# Exploring nanobody substitutions against a bacterial EthD domain-containing protein

The target is a bacterial EthD domain-containing protein.

Target sequence: MIKVSLFLTRRADLTREAFSEHWMNKHWPIVQTVPEVMEATRHYVQLHNIDGLPSAVSPAPYDGIAEVWFDSKEAAIRVMTSKNWASIVAEDDRLFLDTTKTVAMFSEERVDYRPS

Starting nanobody, numbered sequentially rather than by an antibody scheme: QVQLQESGGGLVQPGGSLRLSCAASGFTSSDYASSWVRQAPGEGREWVSYINGSDGSTYYADSVKGRFTIARDNVKNTLYLLMDSLKSDDTAVYYCARIEASRLGPRRRSYFAVWGQGTQVTVSS

The two are predicted to dock like this:
Amino acid sequence: MIKVSLFLTRRADLTREAFSEHWMNKHWPIVQTVPEVMEATRHYVQLHNIDGLPSAVSPAPYDGIAEVWFDSKEAAIRVMTSKNWASIVAEDDRLFLDTTKTVAMFSEERVDYRPS
Amino acid sequence: QVQLQESGGGLVQPGGSLRLSCAASGFTSSDYASSWVRQAPGEGREWVSYINGSDGSTYYADSVKGRFTIARDNVKNTLYLLMDSLKSDDTAVYYCARIEASRLGPRRRSYFAVWGQGTQVTVSS
Repeated sequence: MIKVSLFLTRRADLTREAFSEHWMNKHWPIVQTVPEVMEATRHYVQLHNIDGLPSAVSPAPYDGIAEVWFDSKEAAIRVMTSKNWASIVAEDDRLFLDTTKTVAMFSEERVDYRPS
Repeated sequence: QVQLQESGGGLVQPGGSLRLSCAASGFTSSDYASSWVRQAPGEGREWVSYINGSDGSTYYADSVKGRFTIARDNVKNTLYLLMDSLKSDDTAVYYCARIEASRLGPRRRSYFAVWGQGTQVTVSS
């Protein structure tokens, strides 16, 4: 199982609260209507950045992380390069993201510790 | 649980019009979004149109812009797709989907899709 992490930066004219509202209540419902997403996604989590890091720690320059699990890198690439994704999802991205600052990585989970 | 039933498909000549309906029944938790997706013979599924349940905003695939209209009747709990200027390329099984949400916590939601069985639209000369 492979995870894609998308590191998101909000549009400069949005508050963080407005970014989070759009992402959760408008964007994610739209994404679920894409057939390739529904077929390939095994798990999806939105991580919304919150304040409160100690002053000795530099905050990440992102407002959120979308984490999506797929069976393989090939499955993830098929979704991200699909015509359906490029149409409605890309249009909605521009409503709340600075897309010039979006970065991504593939990752593999190697340690999974859960107390109790 | 929510059940969806499409209707209004059929055979139509090029340039014709159809209205598809998607009636929802059963228990619902909430309606955040609804959409139409189609599948032509031997093809993958193609997203067609979307309507947001909260603000009514609509989106259309480029292939149908200006010809199709999505609408929702909240009193009848029915989603519509009005199709004008139909072409042979519009021949497909049309499915509706409804995105429901469950509240998991004060700021956390779980979303899931419910699909209908589909209705056949055939555009032929």

All structures and all changes in binding described here are computed predictions, and none has been checked by measurement.

## Asn52Asp

Q: What does Asn52Asp do in the binder's CDR2 loop?

A: It is predicted to be neutral, so the starting design remains the current lead. Asn52 only grazes the target's Asn25 and Lys26, whereas the negatively charged aspartate forms a salt bridge with Lys26. The binder also gains hydrogen bonds from Ser54 to target Lys26 and from the Phe112 backbone to target Gln32, with no evident benefit.

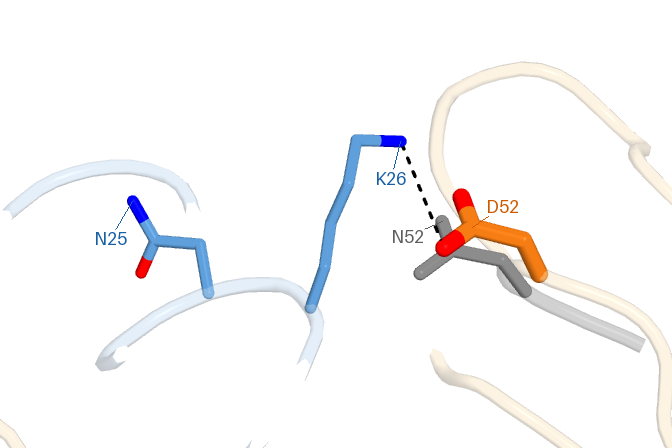
Asn52Asp beside target Asn25 and Lys26, with the old side chain in gray, the new one in orange and target residues in blue. These views use one predicted model apiece and draw its polar contacts as dashes; only those that persist from model to model count as bonds in the text.

## Tyr111Trp + Phe112Gln

Q: How does Tyr111Trp + Phe112Gln fare in CDR3?

A: Computed binding stays about level, and the pair is not kept. Tyr111 hydrogen-bonds to the target's Met24 backbone and Asn25 while resting against Trp28, Pro29 and Gln32. Tryptophan retains only the packing with Trp28 and Pro29. Position 112 hardly reaches target Gln32 with either side chain. Elsewhere, the binder loses some packing on target Asn84 and Ile88 and gains some on Pro29.

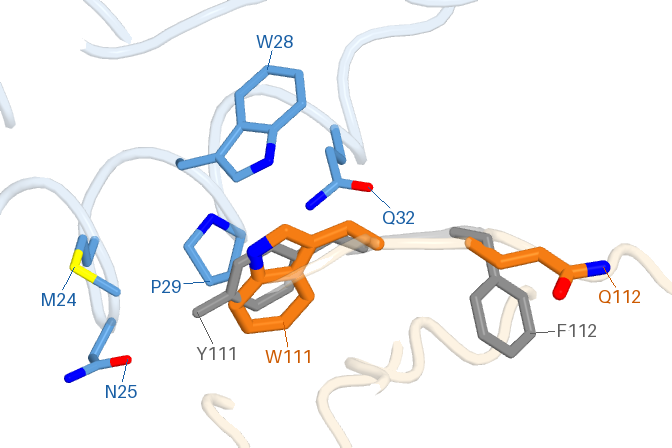
Tyr111Trp + Phe112Gln with target Met24, Asn25, Trp28, Pro29 and Gln32.

## Tyr111Trp

Q: What about Tyr111Trp alone?

A: This variant is also predicted to be neutral and is set aside. The tyrosine's hydrogen bonds and its contact with target Gln32 disappear, while the new ring still lies against target Trp28 and Pro29. This suggests that covering that nonpolar patch matters more than having the hydroxyl group.

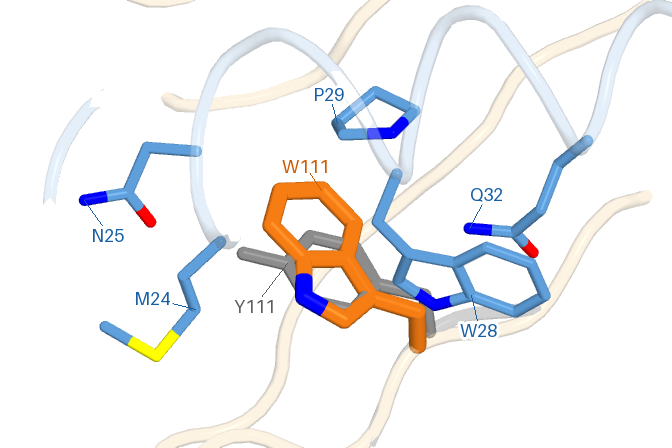
Tyr111Trp with target Met24, Asn25, Trp28, Pro29 and Gln32.

## Tyr32Trp

Q: What happens when Tyr32Trp enlarges a ring in CDR1?

A: Predicted binding is essentially unchanged, and the current lead stays. Neither ring makes lasting contact with the target, so the extra surface probably goes unused. Binder Tyr50 loses its packing against target Ile88 at no apparent cost.

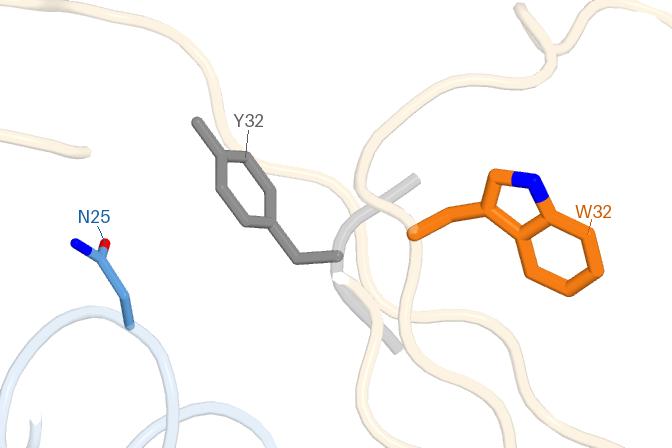
Tyr32Trp shown with target Asn25.

## Ser54Arg + Ile99Val

Q: What comes of Ser54Arg + Ile99Val, in CDR2 and CDR3?

A: The pair is predicted to be neutral and is not carried forward. Ser54 only brushes target Lys26, while the longer arginine forms a salt bridge with target Glu21 and leans on Asn25. Ile99 covers target Pro29, Gln32 and Thr33, but the shorter valine gives up Thr33. Binder Tyr32 also picks up target Pro29. Gains and losses may cancel, or each may be small.

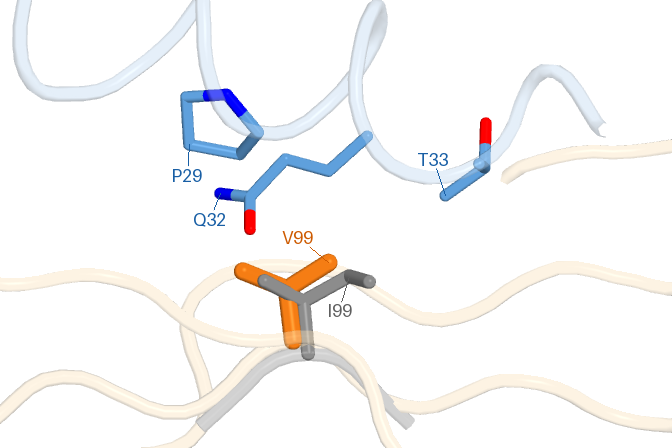
Ile99Val with target Pro29, Gln32 and Thr33.

## Ser35Leu + Asp55Ala

Q: How does the complex respond to Ser35Leu + Asp55Ala?

A: These substitutions are predicted to destabilize it and are dropped. In the current lead, Ser35 of CDR1 sits against target Thr33, and Asp55 of CDR2 forms a salt bridge with target Lys26. Leucine adds bulk and alanine removes the charge. The variant cannot be placed reliably on the target, so its contacts are unknown, and either change could be responsible.

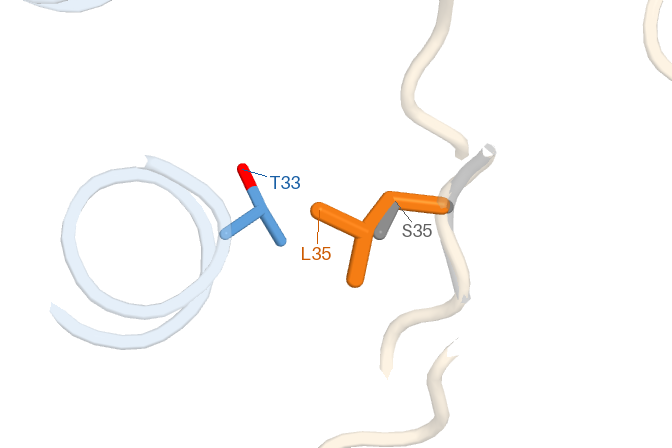
Ser35Leu near target Thr33, with the variant laid onto the earlier design's pose.

## Asp55Gly

Q: What is the effect of Asp55Gly by itself?

A: Computed binding goes down, leaving the current lead in place. Glycine has no side chain to pair with target Lys26, and it can make a loop more flexible. No dependable bound structure emerges, so the missing salt bridge is a likely cause rather than a demonstrated one.

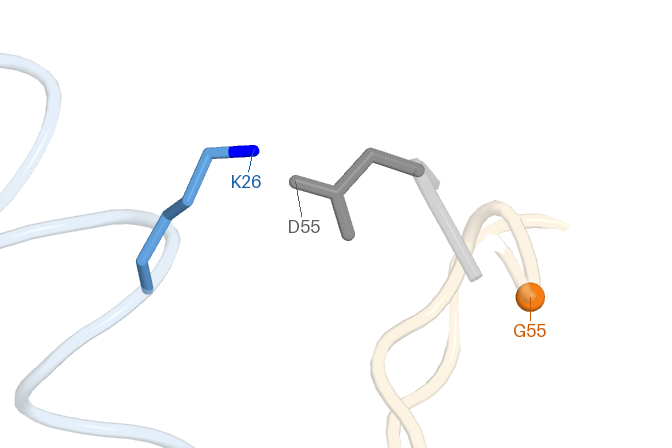
Asp55Gly near target Lys26, overlaid on the earlier design's pose.

## Asp55Gly + Arg107Gly

Q: What if a CDR3 substitution joins it, giving Asp55Gly + Arg107Gly?

A: This variant is predicted to bind worse than the current lead and is discarded. Its position on the target is uncertain. Binder Arg107 has only a glancing contact with target Met24 to lose, so removing the partner of target Lys26 is the simpler explanation, in line with Asp55Gly alone.

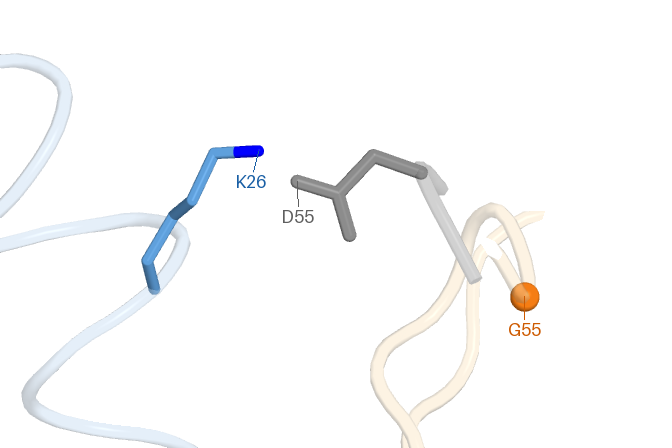
Asp55Gly from the paired variant near target Lys26, overlaid on the earlier design's pose.

## Asp55Ser

Q: How does a small polar side chain do here, with Asp55Ser?

A: The substitution is predicted to be deleterious and is not kept. Again the binding geometry is unresolved. Serine can hydrogen-bond and is less flexible than glycine, but it cannot form a salt bridge with target Lys26. Every replacement tried at binder position 55 removes the negative charge, which points to that charge as the useful feature.

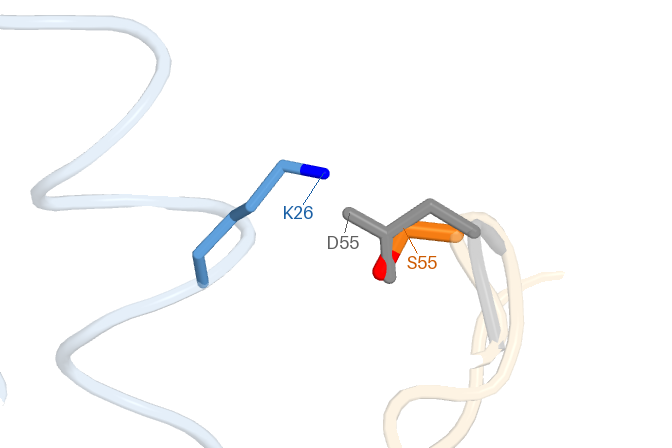
Asp55Ser near target Lys26, overlaid on the earlier design's pose.

## Asn52Tyr

Q: What does Asn52Tyr, an aromatic ring in CDR2, do?

A: It lowers computed binding, so the current lead stands. Binder Asn52 lies at the edge of contact with target Asn25 and Lys26. A large ring may be hard to accommodate there, but without a trustworthy model of the complex that remains a guess.

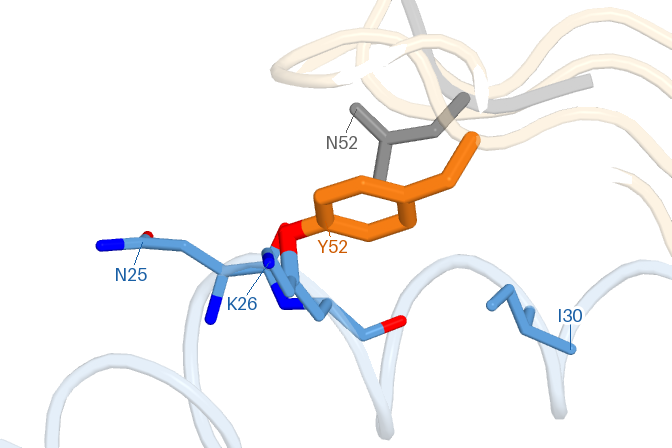
Asn52Tyr with target Asn25, Lys26 and Ile30.

## Asn52Arg

Q: And Asn52Arg, at the same position?

A: Arginine is predicted to destabilize the complex and is not adopted. It brings a long, positively charged side chain near the target's positive Lys26. Crowding or repulsion in this particular design could be the reason, though the variant settles into no clear pose that would show either.

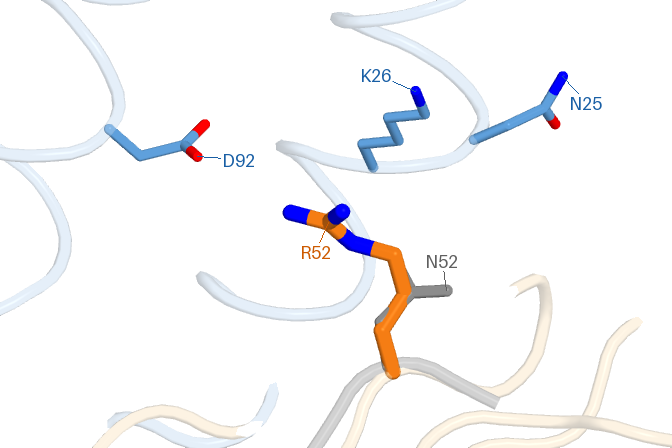
Asn52Arg with target Asn25, Lys26 and Asp92.

## Tyr50Val + Phe112Gln

Q: What happens when Tyr50Val + Phe112Gln replaces rings in CDR2 and CDR3?

A: Computed binding goes up by a large margin, and this variant becomes the current lead. Tyr50 contacts target Ile30, Thr33 and Ile88, and the compact valine keeps Ile30 and Thr33. Position 112 still only skims target Gln32. CDR1 now engages more fully, with binder Tyr32 against target Asn25 and Pro29, and binder Ala33 against Pro29. The backbones of binder Arg45 and Trp47 lose their hydrogen bonds to target Asn84.

A smaller residue at position 50 may let the target helix settle closer to CDR1. Neither substitution is tested alone, however, so the credit belongs to the pair.

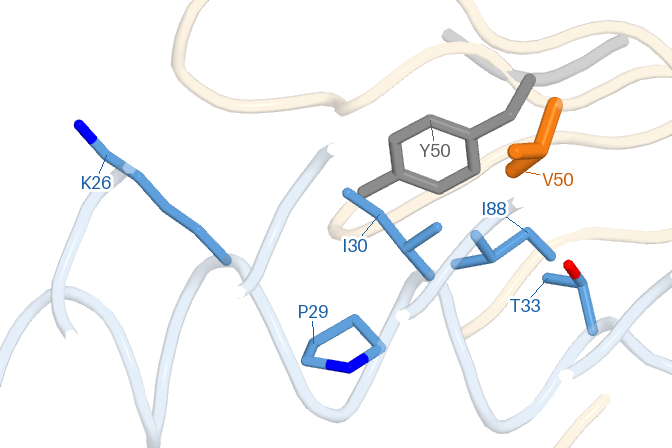
Tyr50Val with target Lys26, Pro29, Ile30, Thr33 and Ile88.

## Ala33Ser + Tyr111Ala

Q: How does the current lead respond to Ala33Ser + Tyr111Ala?

A: The variant is predicted to bind far worse and is dropped. Serine keeps position 33 against target Pro29. Alanine at 111 loses the hydrogen bonds to target Met24, Asn25 and Gln32, leaves Pro29 and scarcely reaches Trp28. Binder Tyr32 and Asn52 also lose packing, although Ser54 gains a hydrogen bond to the target's Asn25 backbone. Since tryptophan is tolerated at 111 in the starting design, the missing ring is a plausible cause, but Ala33Ser may contribute.

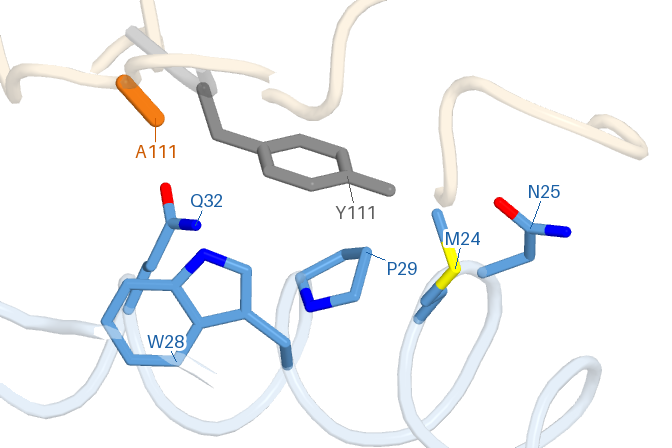
Tyr111Ala with target Met24, Asn25, Trp28, Pro29 and Gln32.

## Ser35Leu

Q: What does Ser35Leu do as a single substitution?

A: It is predicted to be strongly deleterious, so serine stays. Leucine still touches target Thr33, but the surrounding contacts shift. Binder Val37, Trp47 and Asn52 lose their packing with target Pro35, Asn84 and Ile30, respectively. New contacts from binder Tyr32 to target Met24 and Trp28, and a hydrogen bond from binder Trp47 to Thr33, do not compensate. The larger side chain probably wedges into a space that suits a small one.

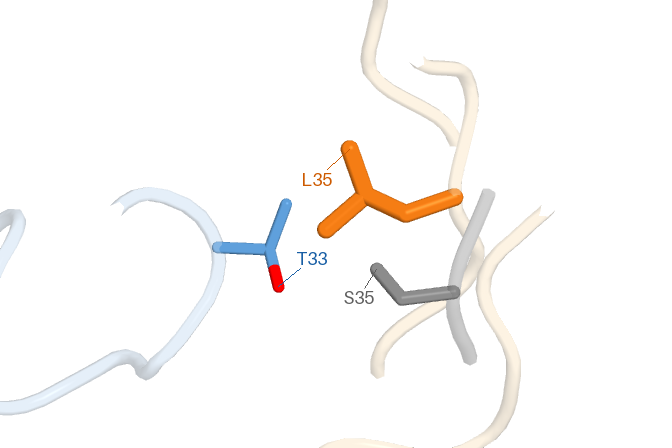
Ser35Leu with target Thr33.

## Asn52Arg alongside Val50 and Gln112

Q: How does Asn52Arg fare now that the binder carries Val50 and Gln112?

A: This time it is predicted to be neutral, and it is not kept. In the current lead, Asn52 hydrogen-bonds to the target's Lys26 backbone and rests on Lys26 and Ile30. Arginine preserves those contacts and adds a salt bridge to target Asp92, while binder Trp47 gains a hydrogen bond to target Thr33.

In exchange, binder Asp55 loses its salt bridge to Lys26, and binder Arg109 its hydrogen bond to target Asn25. The trade appears even. A substitution's predicted effect can depend on the residues around it.

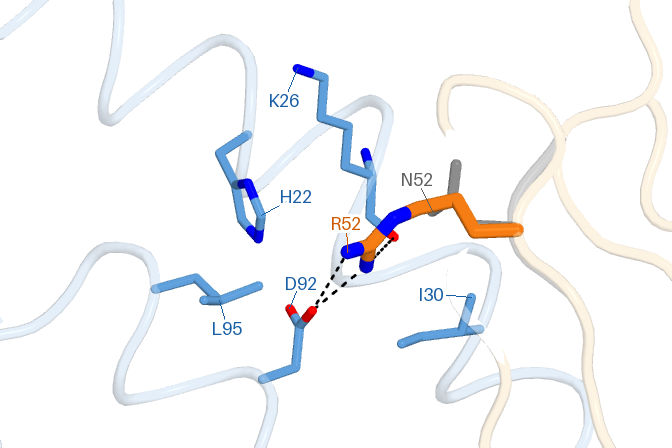
Asn52Arg with target His22, Lys26, Ile30, Asp92 and Leu95.

## Asn52Ser

Q: What follows from shortening this side chain with Asn52Ser?

A: The substitution is predicted to be beneficial, and the variant becomes the current lead. Serine itself does less than asparagine, still touching target Lys26 but giving up the backbone hydrogen bond and Ile30. Other binder residues do more: Asp55 now packs against Lys26, Ser57 hydrogen-bonds to it, and Trp47 hydrogen-bonds to target Thr33. The smaller residue seems to let CDR2 close around the lysine.

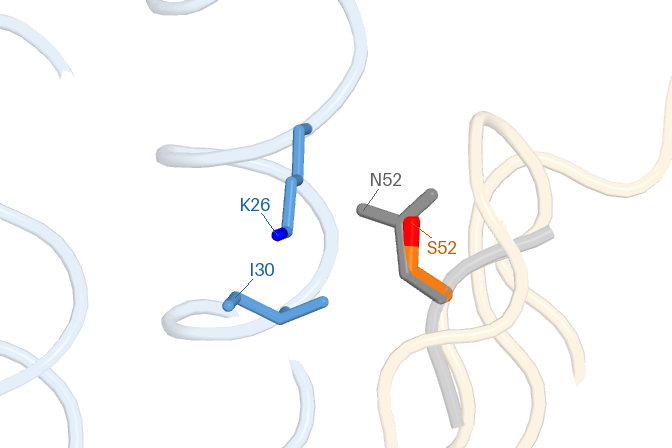
Asn52Ser with target Lys26 and Ile30.

## Ser57Ile + Tyr111Phe

Q: What is the result of Ser57Ile + Tyr111Phe, which removes hydroxyl groups from CDR2 and CDR3?

A: Computed binding barely moves, and the current lead is retained. Isoleucine loses Ser57's hydrogen bond to target Lys26 and only grazes target Leu95. Phenylalanine loses the hydrogen bond to target Met24 but packs against Met24, Trp28 and Pro29, and its backbone bonds to Gln32.

Binder Ser52's packing and Tyr59's hydrogen bond with Lys26 also go, while binder Tyr59 meets target Asp92 and binder Lys65 forms a salt bridge with target Glu91. The result fits the idea that position 111 mainly needs a ring.

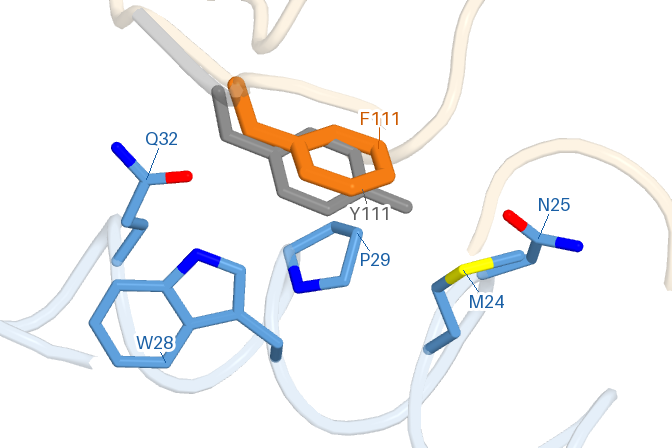
Tyr111Phe with target Met24, Asn25, Trp28, Pro29 and Gln32.

## Tyr50Val + Asn52Ser + Phe112Gln

The best design overall carries Tyr50Val + Asn52Ser + Phe112Gln. It is predicted to bind far better than the starting nanobody, and its interface is modelled with confidence.

Final sequence: QVQLQESGGGLVQPGGSLRLSCAASGFTSSDYASSWVRQAPGEGREWVSVISGSDGSTYYADSVKGRFTIARDNVKNTLYLLMDSLKSDDTAVYYCARIEASRLGPRRRSYQAVWGQGTQVTVSS

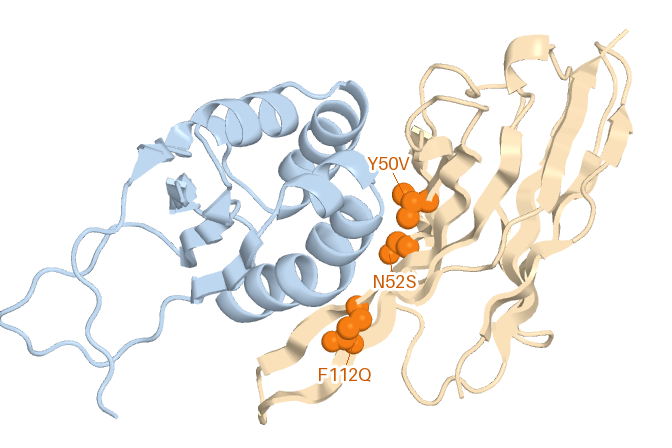
The whole final complex, with the target in pale blue, the binder in pale orange and the side chains that differ from the start as orange spheres.

## What this target wants from a binder

The predictions favor a close fit along the target's helical stretch from Met24 to Pro35. At one end, they favor an aromatic residue at binder position 111 against target Trp28 and Pro29, whether tyrosine, tryptophan or phenylalanine. In the middle, binder Tyr32, Ala33 and Ile99 gather around Pro29. At the other end, framework residues Val37, Arg45 and Trp47 cover target Pro35, though no variant tests them.

Around target Lys26, the predictions favor a negative charge at binder position 55 and a small serine at 52, with Ser57 and Tyr59 supplying hydrogen bonds that appear replaceable. Facing target Thr33, they favor a small residue at binder position 35 and a compact valine at 50, the latter tested only together with Gln112.

The changes to avoid, by these predictions, are removing the charge at 55, adding leucine's bulk at 35 and, probably, stripping the ring from 111. Large residues at 52 are neutral at best. Extra salt bridges bring no clear computed gain here, whereas the variants that raise predicted binding have smaller side chains that seem to let their neighbors reach the target.